# Designing a minibinder for a Curtobacterium pentapeptide repeat-containing protein

Target sequence: MVSEPGPATATACPGADLSSVDLSTADLRLADLRGADLRDADLSETVFFGADLRSTDLRGADLREADLHAADLRGADLRGARLADADLSSARIDGADVSGADLSGARIEQMSVRGTALEPGALSVRSTDGTAVRVVLRLELPLGLTSPNCSDRVVTAPVGTTTVRCQIRTDARHGGRLEAPVDVVVAGQDS

Starting binder: MRRLKKKWQKLLLKLLEEALKKYNSMFDVFYEVYDKMAKKIDDDEDYDEFVKYLKNYLKKRFKQ

Backbone model:
Amino acid sequence: MVSEPGPATATACPGADLSSVDLSTADLRLADLRGADLRDADLSETVFFGADLRSTDLRGADLREADLHAADLRGADLRGARLADADLSSARIDGADVSGADLSGARIEQMSVRGTALEPGALSVRSTDGTAVRVVLRLELPLGLTSPNCSDRVVTAPVGTTTVRCQIRTDARHGGRLEAPVDVVVAGQDS
Amino acid sequence: MRRLKKKWQKLLLKLLEEALKKYNSMFDVFYEVYDKMAKKIDDDEDYDEFVKYLKNYLKKRFKQ
Repeated sequence: MVSEPGPATATACPGADLSSVDLSTADLRLADLRGADLRDADLSETVFFGADLRSTDLRGADLREADLHAADLRGADLRGARLADADLSSARIDGADVSGADLSGARIEQMSVRGTALEPGALSVRSTDGTAVRVVLRLELPLGLTSPNCSDRVVTAPVGTTTVRCQIRTDARHGGRLEAPVDVVVAGQDS
Repeated sequence: MRRLKKKWQKLLLKLLEEALKKYNSMFDVFYEVYDKMAKKIDDDEDYDEFVKYLKNYLKKRFKQ
């Protein structure tokens, strides 16, 4: 059910307290919900296409099957959110906290993921004798995401930085993939 | 408020003109323009101004 005005205006409820609200199947396309409290809300099948959800609190929210295409989720708190079968294609989640989120079946292609668990960054190790170090790569990913080319991948890295191009995939059919470069930084022998 | 850089404004207006010929829905025009332009913009402030300009333009164009 859509409670906001039609195509002539989009919903603008920044900072709203919408915790535990039932907005399932709502049409919130292009809505401004920056900083809203949506903890434990039922947002299943909600349409957030192009919505501004920056800095929202979505902890424990039900976003199963939600349309988040092109949504802006930068800085959102998604801890424990249920995003199974959600469409996050082209969404921006930079700086979001996805700890404990369930992304099973989600569409992830073309997401921007800087500063999240989906951008693994650097792995730092020290060489005790100045020679190359064998490192096993294991990406810690939310439920439903895997990295087939970096599942227990052994990398022999010399002192310096070696960049390994991991990929993150969803278990959805046609859910897409993300490039996840991992810098293996081997510090030299520090005497 | 920071203005959208002229290079992005030029591209945005071209894409809007093209999309408005195809679509009668604010949301379809947003989708078409966003998907063609957003990935080209690396700077977060430029991205924010792009999205703001696009949303404001469409709200006016479709008679708010």

All structures and binding outcomes here are computed predictions, not measurements.

## 1. M26W and D48E

Binder M26 grazes target P7 and L30, while binder D48 forms salt bridges with target R54 and R74, near D72. Do M26W and D48E bring a gain in affinity?

No, predicted affinity drops sharply, and the start remains the parent sequence. No reliable binding position emerges. Bulky tryptophan or the longer acid may fit poorly, but this step cannot separate them.

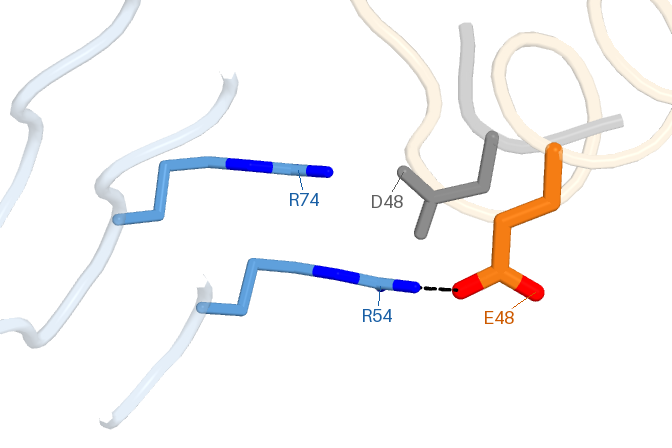
D48E beside target R54 and R74, with the old side chain gray, the new one orange and target residues blue. Each close-up shows one of several predicted models, with close polar atoms joined by dashes; the description keeps to bonds found in a majority of the models.

## 2. F27Y and Y34H

Binder F27 rests against target R29, L30 and F49; binder Y34 touches target A70 and hydrogen-bonds to the S90 backbone. Would you expect F27Y with Y34H to loosen the hold?

No, the modelled hold tightens, and both changes are kept. Y27 retains its neighbors, adds target P7 and hydrogen-bonds to the G6 backbone. H34 keeps only target A70. Tyrosine's hydroxyl plausibly helps by anchoring the ring, though either change could be responsible.

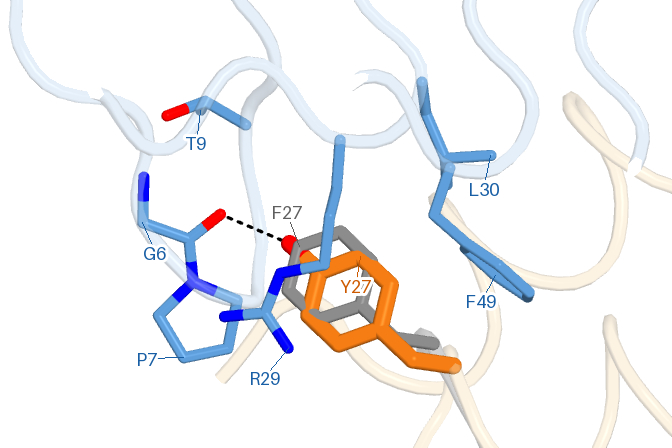
F27Y among target G6, P7, R29, L30 and F49.

## 3. F30L and Y47L

Binder F30, in helix 2, contacts target L30, F49 and G50; binder Y47, in helix 3, lies against target R92. Is a variant with F30L and Y47L at least as good as the parent sequence?

No, it is predicted to fall far short, without a dependable placement. Leucine is hydrophobic, but may lack the broad, flat surface needed at either site.

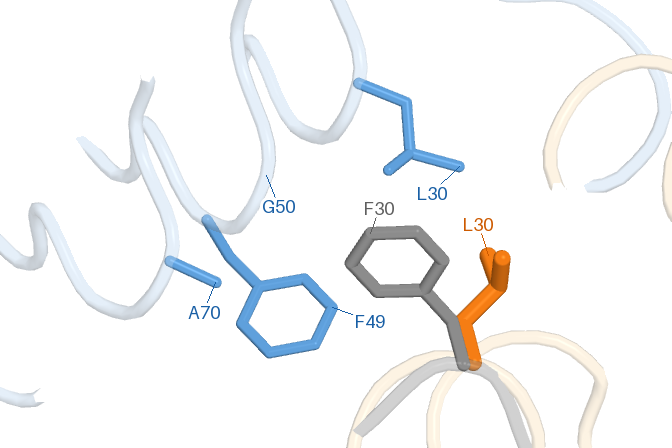
F30L overlaid on the earlier pose, near target L30, F49 and G50.

## 4. F30L and D44Y

Binder D44 pairs with target R92 and R114, close to D94. Should D44Y, combined with F30L at the target's L30/F49 patch, enhance or reduce affinity?

It is expected to reduce it, so neither change stays. The binder sits differently: its L30 touches target L30 and F49 but not G50, while its Y44 meets target V2 and P5 and hydrogen-bonds to D27. Removing the charge may release helix 3 from the arginines.

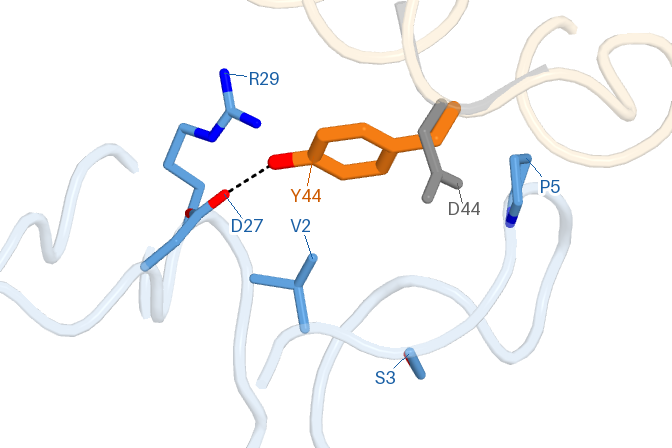
D44Y near target V2, P5 and D27, with the old binder overlaid on the new pose.

## 5. Y31F and D48P

Binder Y31 leans on target F49 and H69, and binder D48 bridges target R54 and R74. Do Y31F and D48P improve affinity?

No, computed affinity falls steeply, and no convincing complex forms. Proline is the likelier culprit, since it removes the charge and can disrupt helix 3.

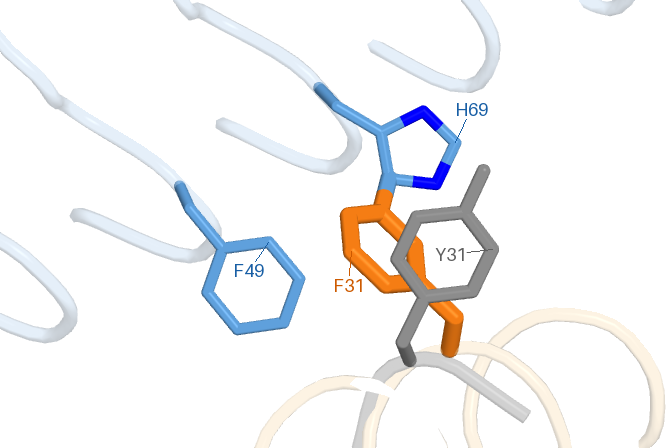
Y31F beside target F49 and H69.

## 6. F30M and Y31D

Binder F30 and Y31 both press against target F49. Would F30M with Y31D weaken the grip?

Yes, greatly, in the prediction, leaving the binder's position uncertain. Losing both rings while placing a charge beside a hydrophobic patch is probably costly.

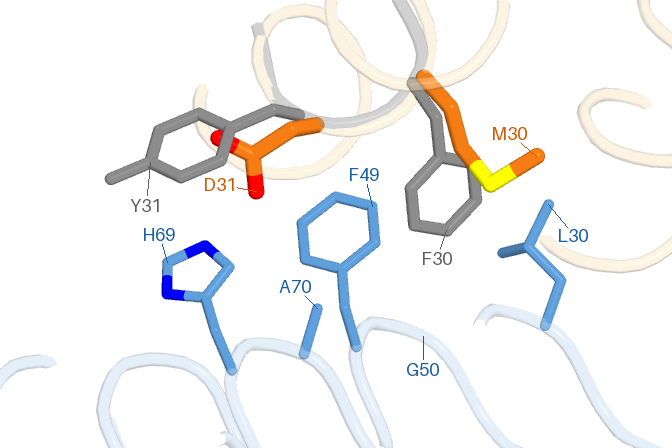
F30M and Y31D overlaid on the earlier pose, near target L30, F49 and H69.

## 7. H34M and D44E

Binder H34 touches target A70, and binder D44 pairs with target R92 and R114. With the parent sequence as the bar, do H34M and D44E clear it?

No, predicted binding is far worse, with no trustworthy arrangement. Glutamate preserves the charge, so its extra length or the loss of histidine's ring may be responsible.

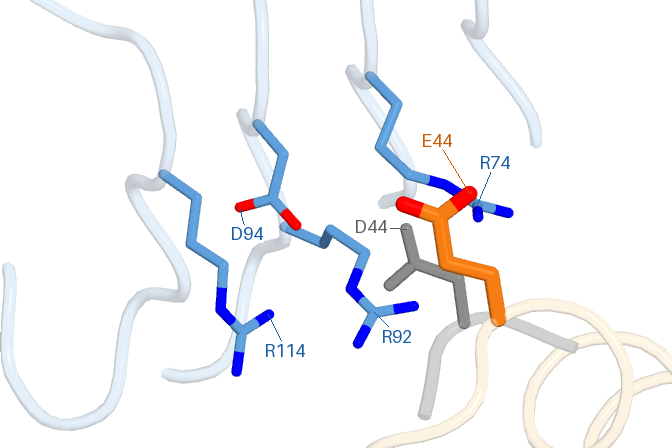
D44E among target R74, R92, D94 and R114.

## 8. F30Y and Y31G

Binder F30 covers target L30, F49 and G50, and binder Y31 covers target F49 and H69. Is F30Y with Y31G affinity-enhancing or affinity-reducing?

It is expected to be strongly enhancing, and becomes the parent sequence. Y30 keeps target L30 and F49, G31 only brushes F49, and binder D35 now nestles against target H69. Removing bulk at 31 may let helix 2 settle better, although neither change is tested alone.

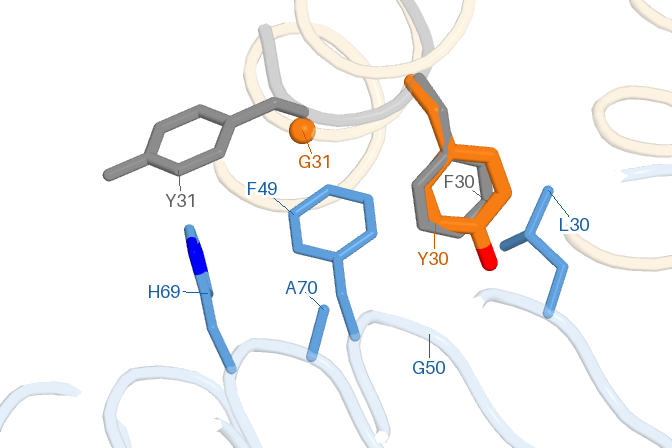
F30Y and Y31G near target L30, F49 and H69.

## 9. Y27F and D35E

Binder Y27 now hydrogen-bonds to the target's A8 backbone. Binder D35 hydrogen-bonds to target H69 and S90 and, through backbone, Q110. Do Y27F and D35E yield a gain in affinity?

No, they bring a large predicted loss. F27 loses target A8 and F49, E35 makes no lasting contact, and binder K39 leaves target Q110. The missing hydroxyl and longer acid probably undo closely spaced hydrogen bonds.

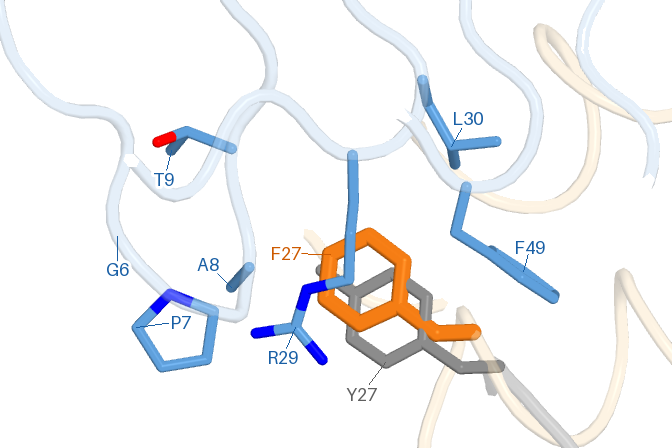
Y27F among target P7, A8, R29, L30 and F49.

## 10. N24G and S25D

Binder N24 and S25 occupy the loop before helix 2, without persistent target contacts. Would you expect N24G and S25D to loosen the hold?

No, the computed hold tightens, and both are carried forward. Neither new residue steadily touches the target, so contacts do not explain the gain. Glycine might ease the turn, or aspartate might stabilize the helix's start.

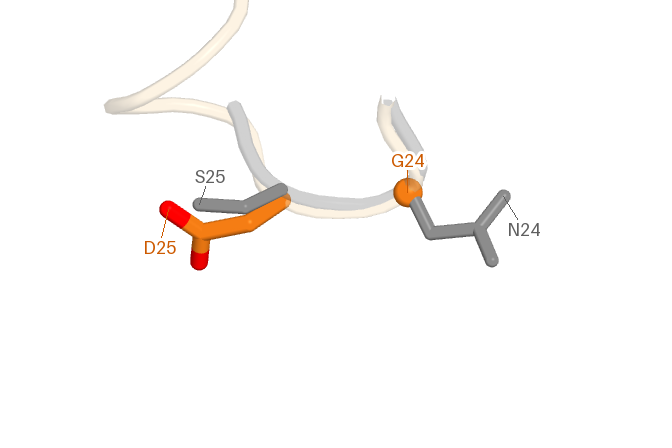
N24G and S25D, with no target residue close enough to draw.

## 11. Y47L and D48K

Binder Y47 lies against target R92, and binder D48 pairs with target R54 and R74. Can Y47L with D48K at least match the parent sequence?

No, modelled binding falls far short, and the binder cannot be placed reliably. The arginines probably repel lysine, and losing the ring may add to the cost.

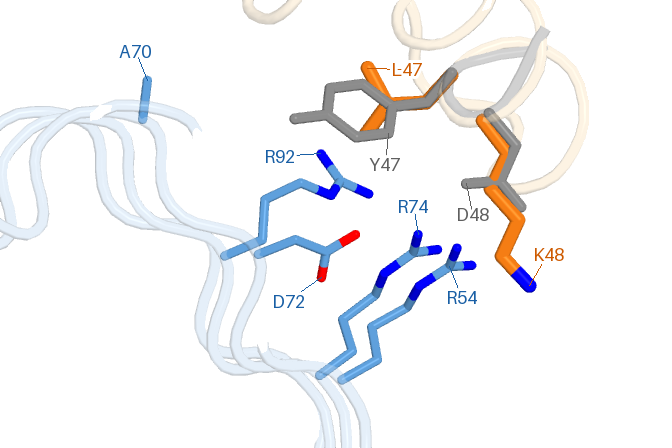
Y47L and D48K overlaid on the earlier pose, near target R54, R74 and R92.

## 12. M26P and K59A

Binder M26 skims target L30, while binder K59, in helix 3, has no regular partner. Should M26P and K59A raise or lower affinity?

They are expected to do neither, and the parent sequence stays. Binder P26, L58 and A59 gain contact with target P7; binder A59 also reaches target A8, and binder Y27 meets target G6. These additions near the target's N terminus may contribute little, or be offset elsewhere.

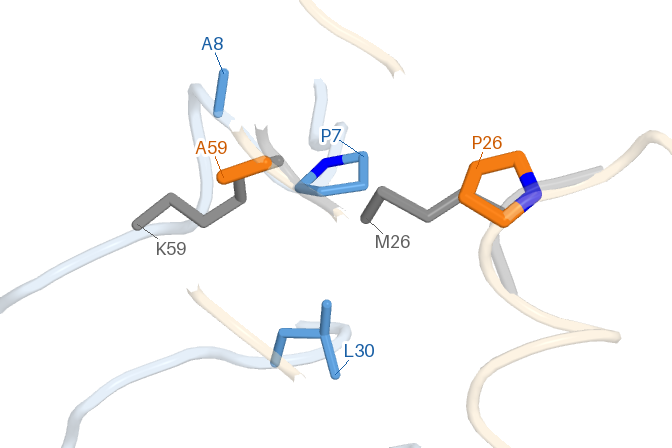
M26P and K59A near target P7, A8 and L30.

## 13. E18K and K63S

Binder E18, in helix 1, and K63, in the tail, make no stable target contact. Do E18K and K63S increase affinity?

No, predicted affinity is about the same, and neither is kept. The replacements also leave the target alone, which likely explains the result.

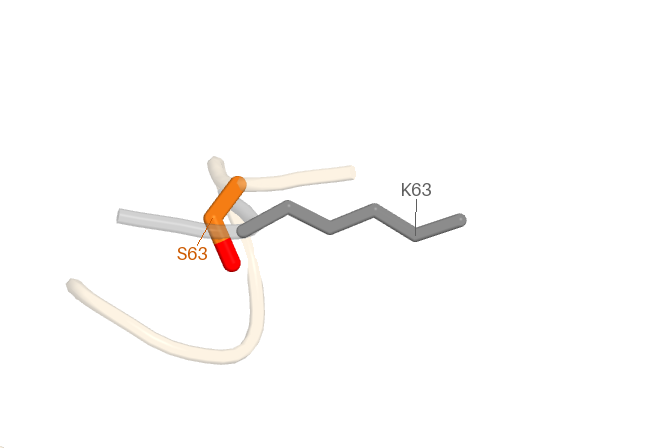
K63S, with no target residue close enough to draw.

## 14. H34S and D35E

Binder H34 sits on target A70, while binder D35 engages target H69, S90 and Q110. Would H34S with D35E slacken the grip?

Yes, the predicted grip is far weaker, with no well-defined complex. Both steps containing D35E fare badly, suggesting that length matters here, though serine's small size could also hurt.

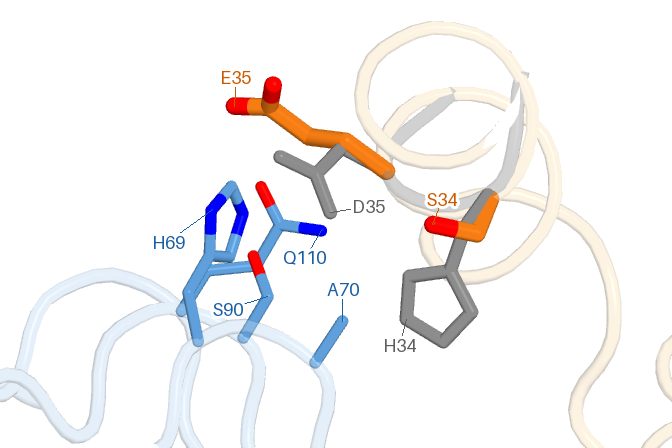
H34S and D35E overlaid on the earlier pose, near target H69, A70, S90 and Q110.

## 15. H34W and D44E

Binder H34 contacts target A70, and binder D44 now bridges target R74, R92 and R114. Does H34W with D44E meet the standard of the parent sequence?

No, computed binding falls far below it, and no credible placement emerges. Tryptophan may crowd the site, or glutamate may misalign the salt bridges. D44E always comes with a change at 34, so the cause remains open.

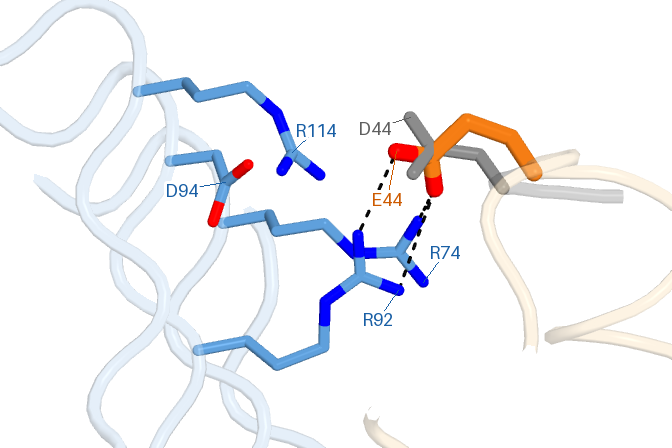
D44E beside target R74, R92, D94 and R114.

## What this target wants

The best design comes from step 10 and carries N24G, S25D, F27Y, F30Y, Y31G and Y34H. It has a confidently modelled interface and is predicted to bind far better than the start.

Final binder: MRRLKKKWQKLLLKLLEEALKKYGDMYDVYGEVHDKMAKKIDDDEDYDEFVKYLKNYLKKRFKQ

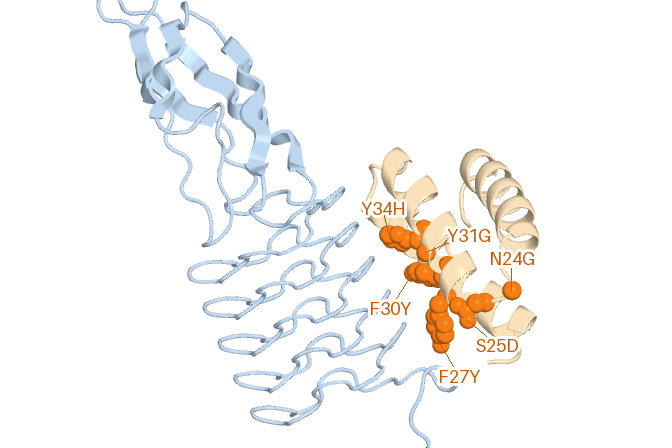
The final complex, with the target pale blue, the binder pale orange and side chains that differ from the start as orange spheres.

On binder helix 2, the predictions favor aromatic rings at 27 and 30 against target L30 and F49, with tyrosine at 27 also hydrogen-bonding to the target backbone around P7. They favor glycine at 31 alongside binder Y30, histidine at 34 against target A70, and a short aspartate at 35 for target H69, S90 and Q110. Binder K39 also touches Q110, and the binder's G24/D25 loop appears to help indirectly.

On helix 3, they favor aspartates facing the target's arginines: 44 for R74, R92 and R114, and 48 for R54 and R74. Binder Y47 lies against target R92, and binder K55 meets target L30 and the G50 backbone.

Because changes came in pairs, warnings about single residues are inferences. The predictions discourage losing the rings at 30 and 47, lengthening the aspartates at 35, 44 and 48, removing the negative charge at 44 or 48, and putting methionine, serine or tryptophan at 34.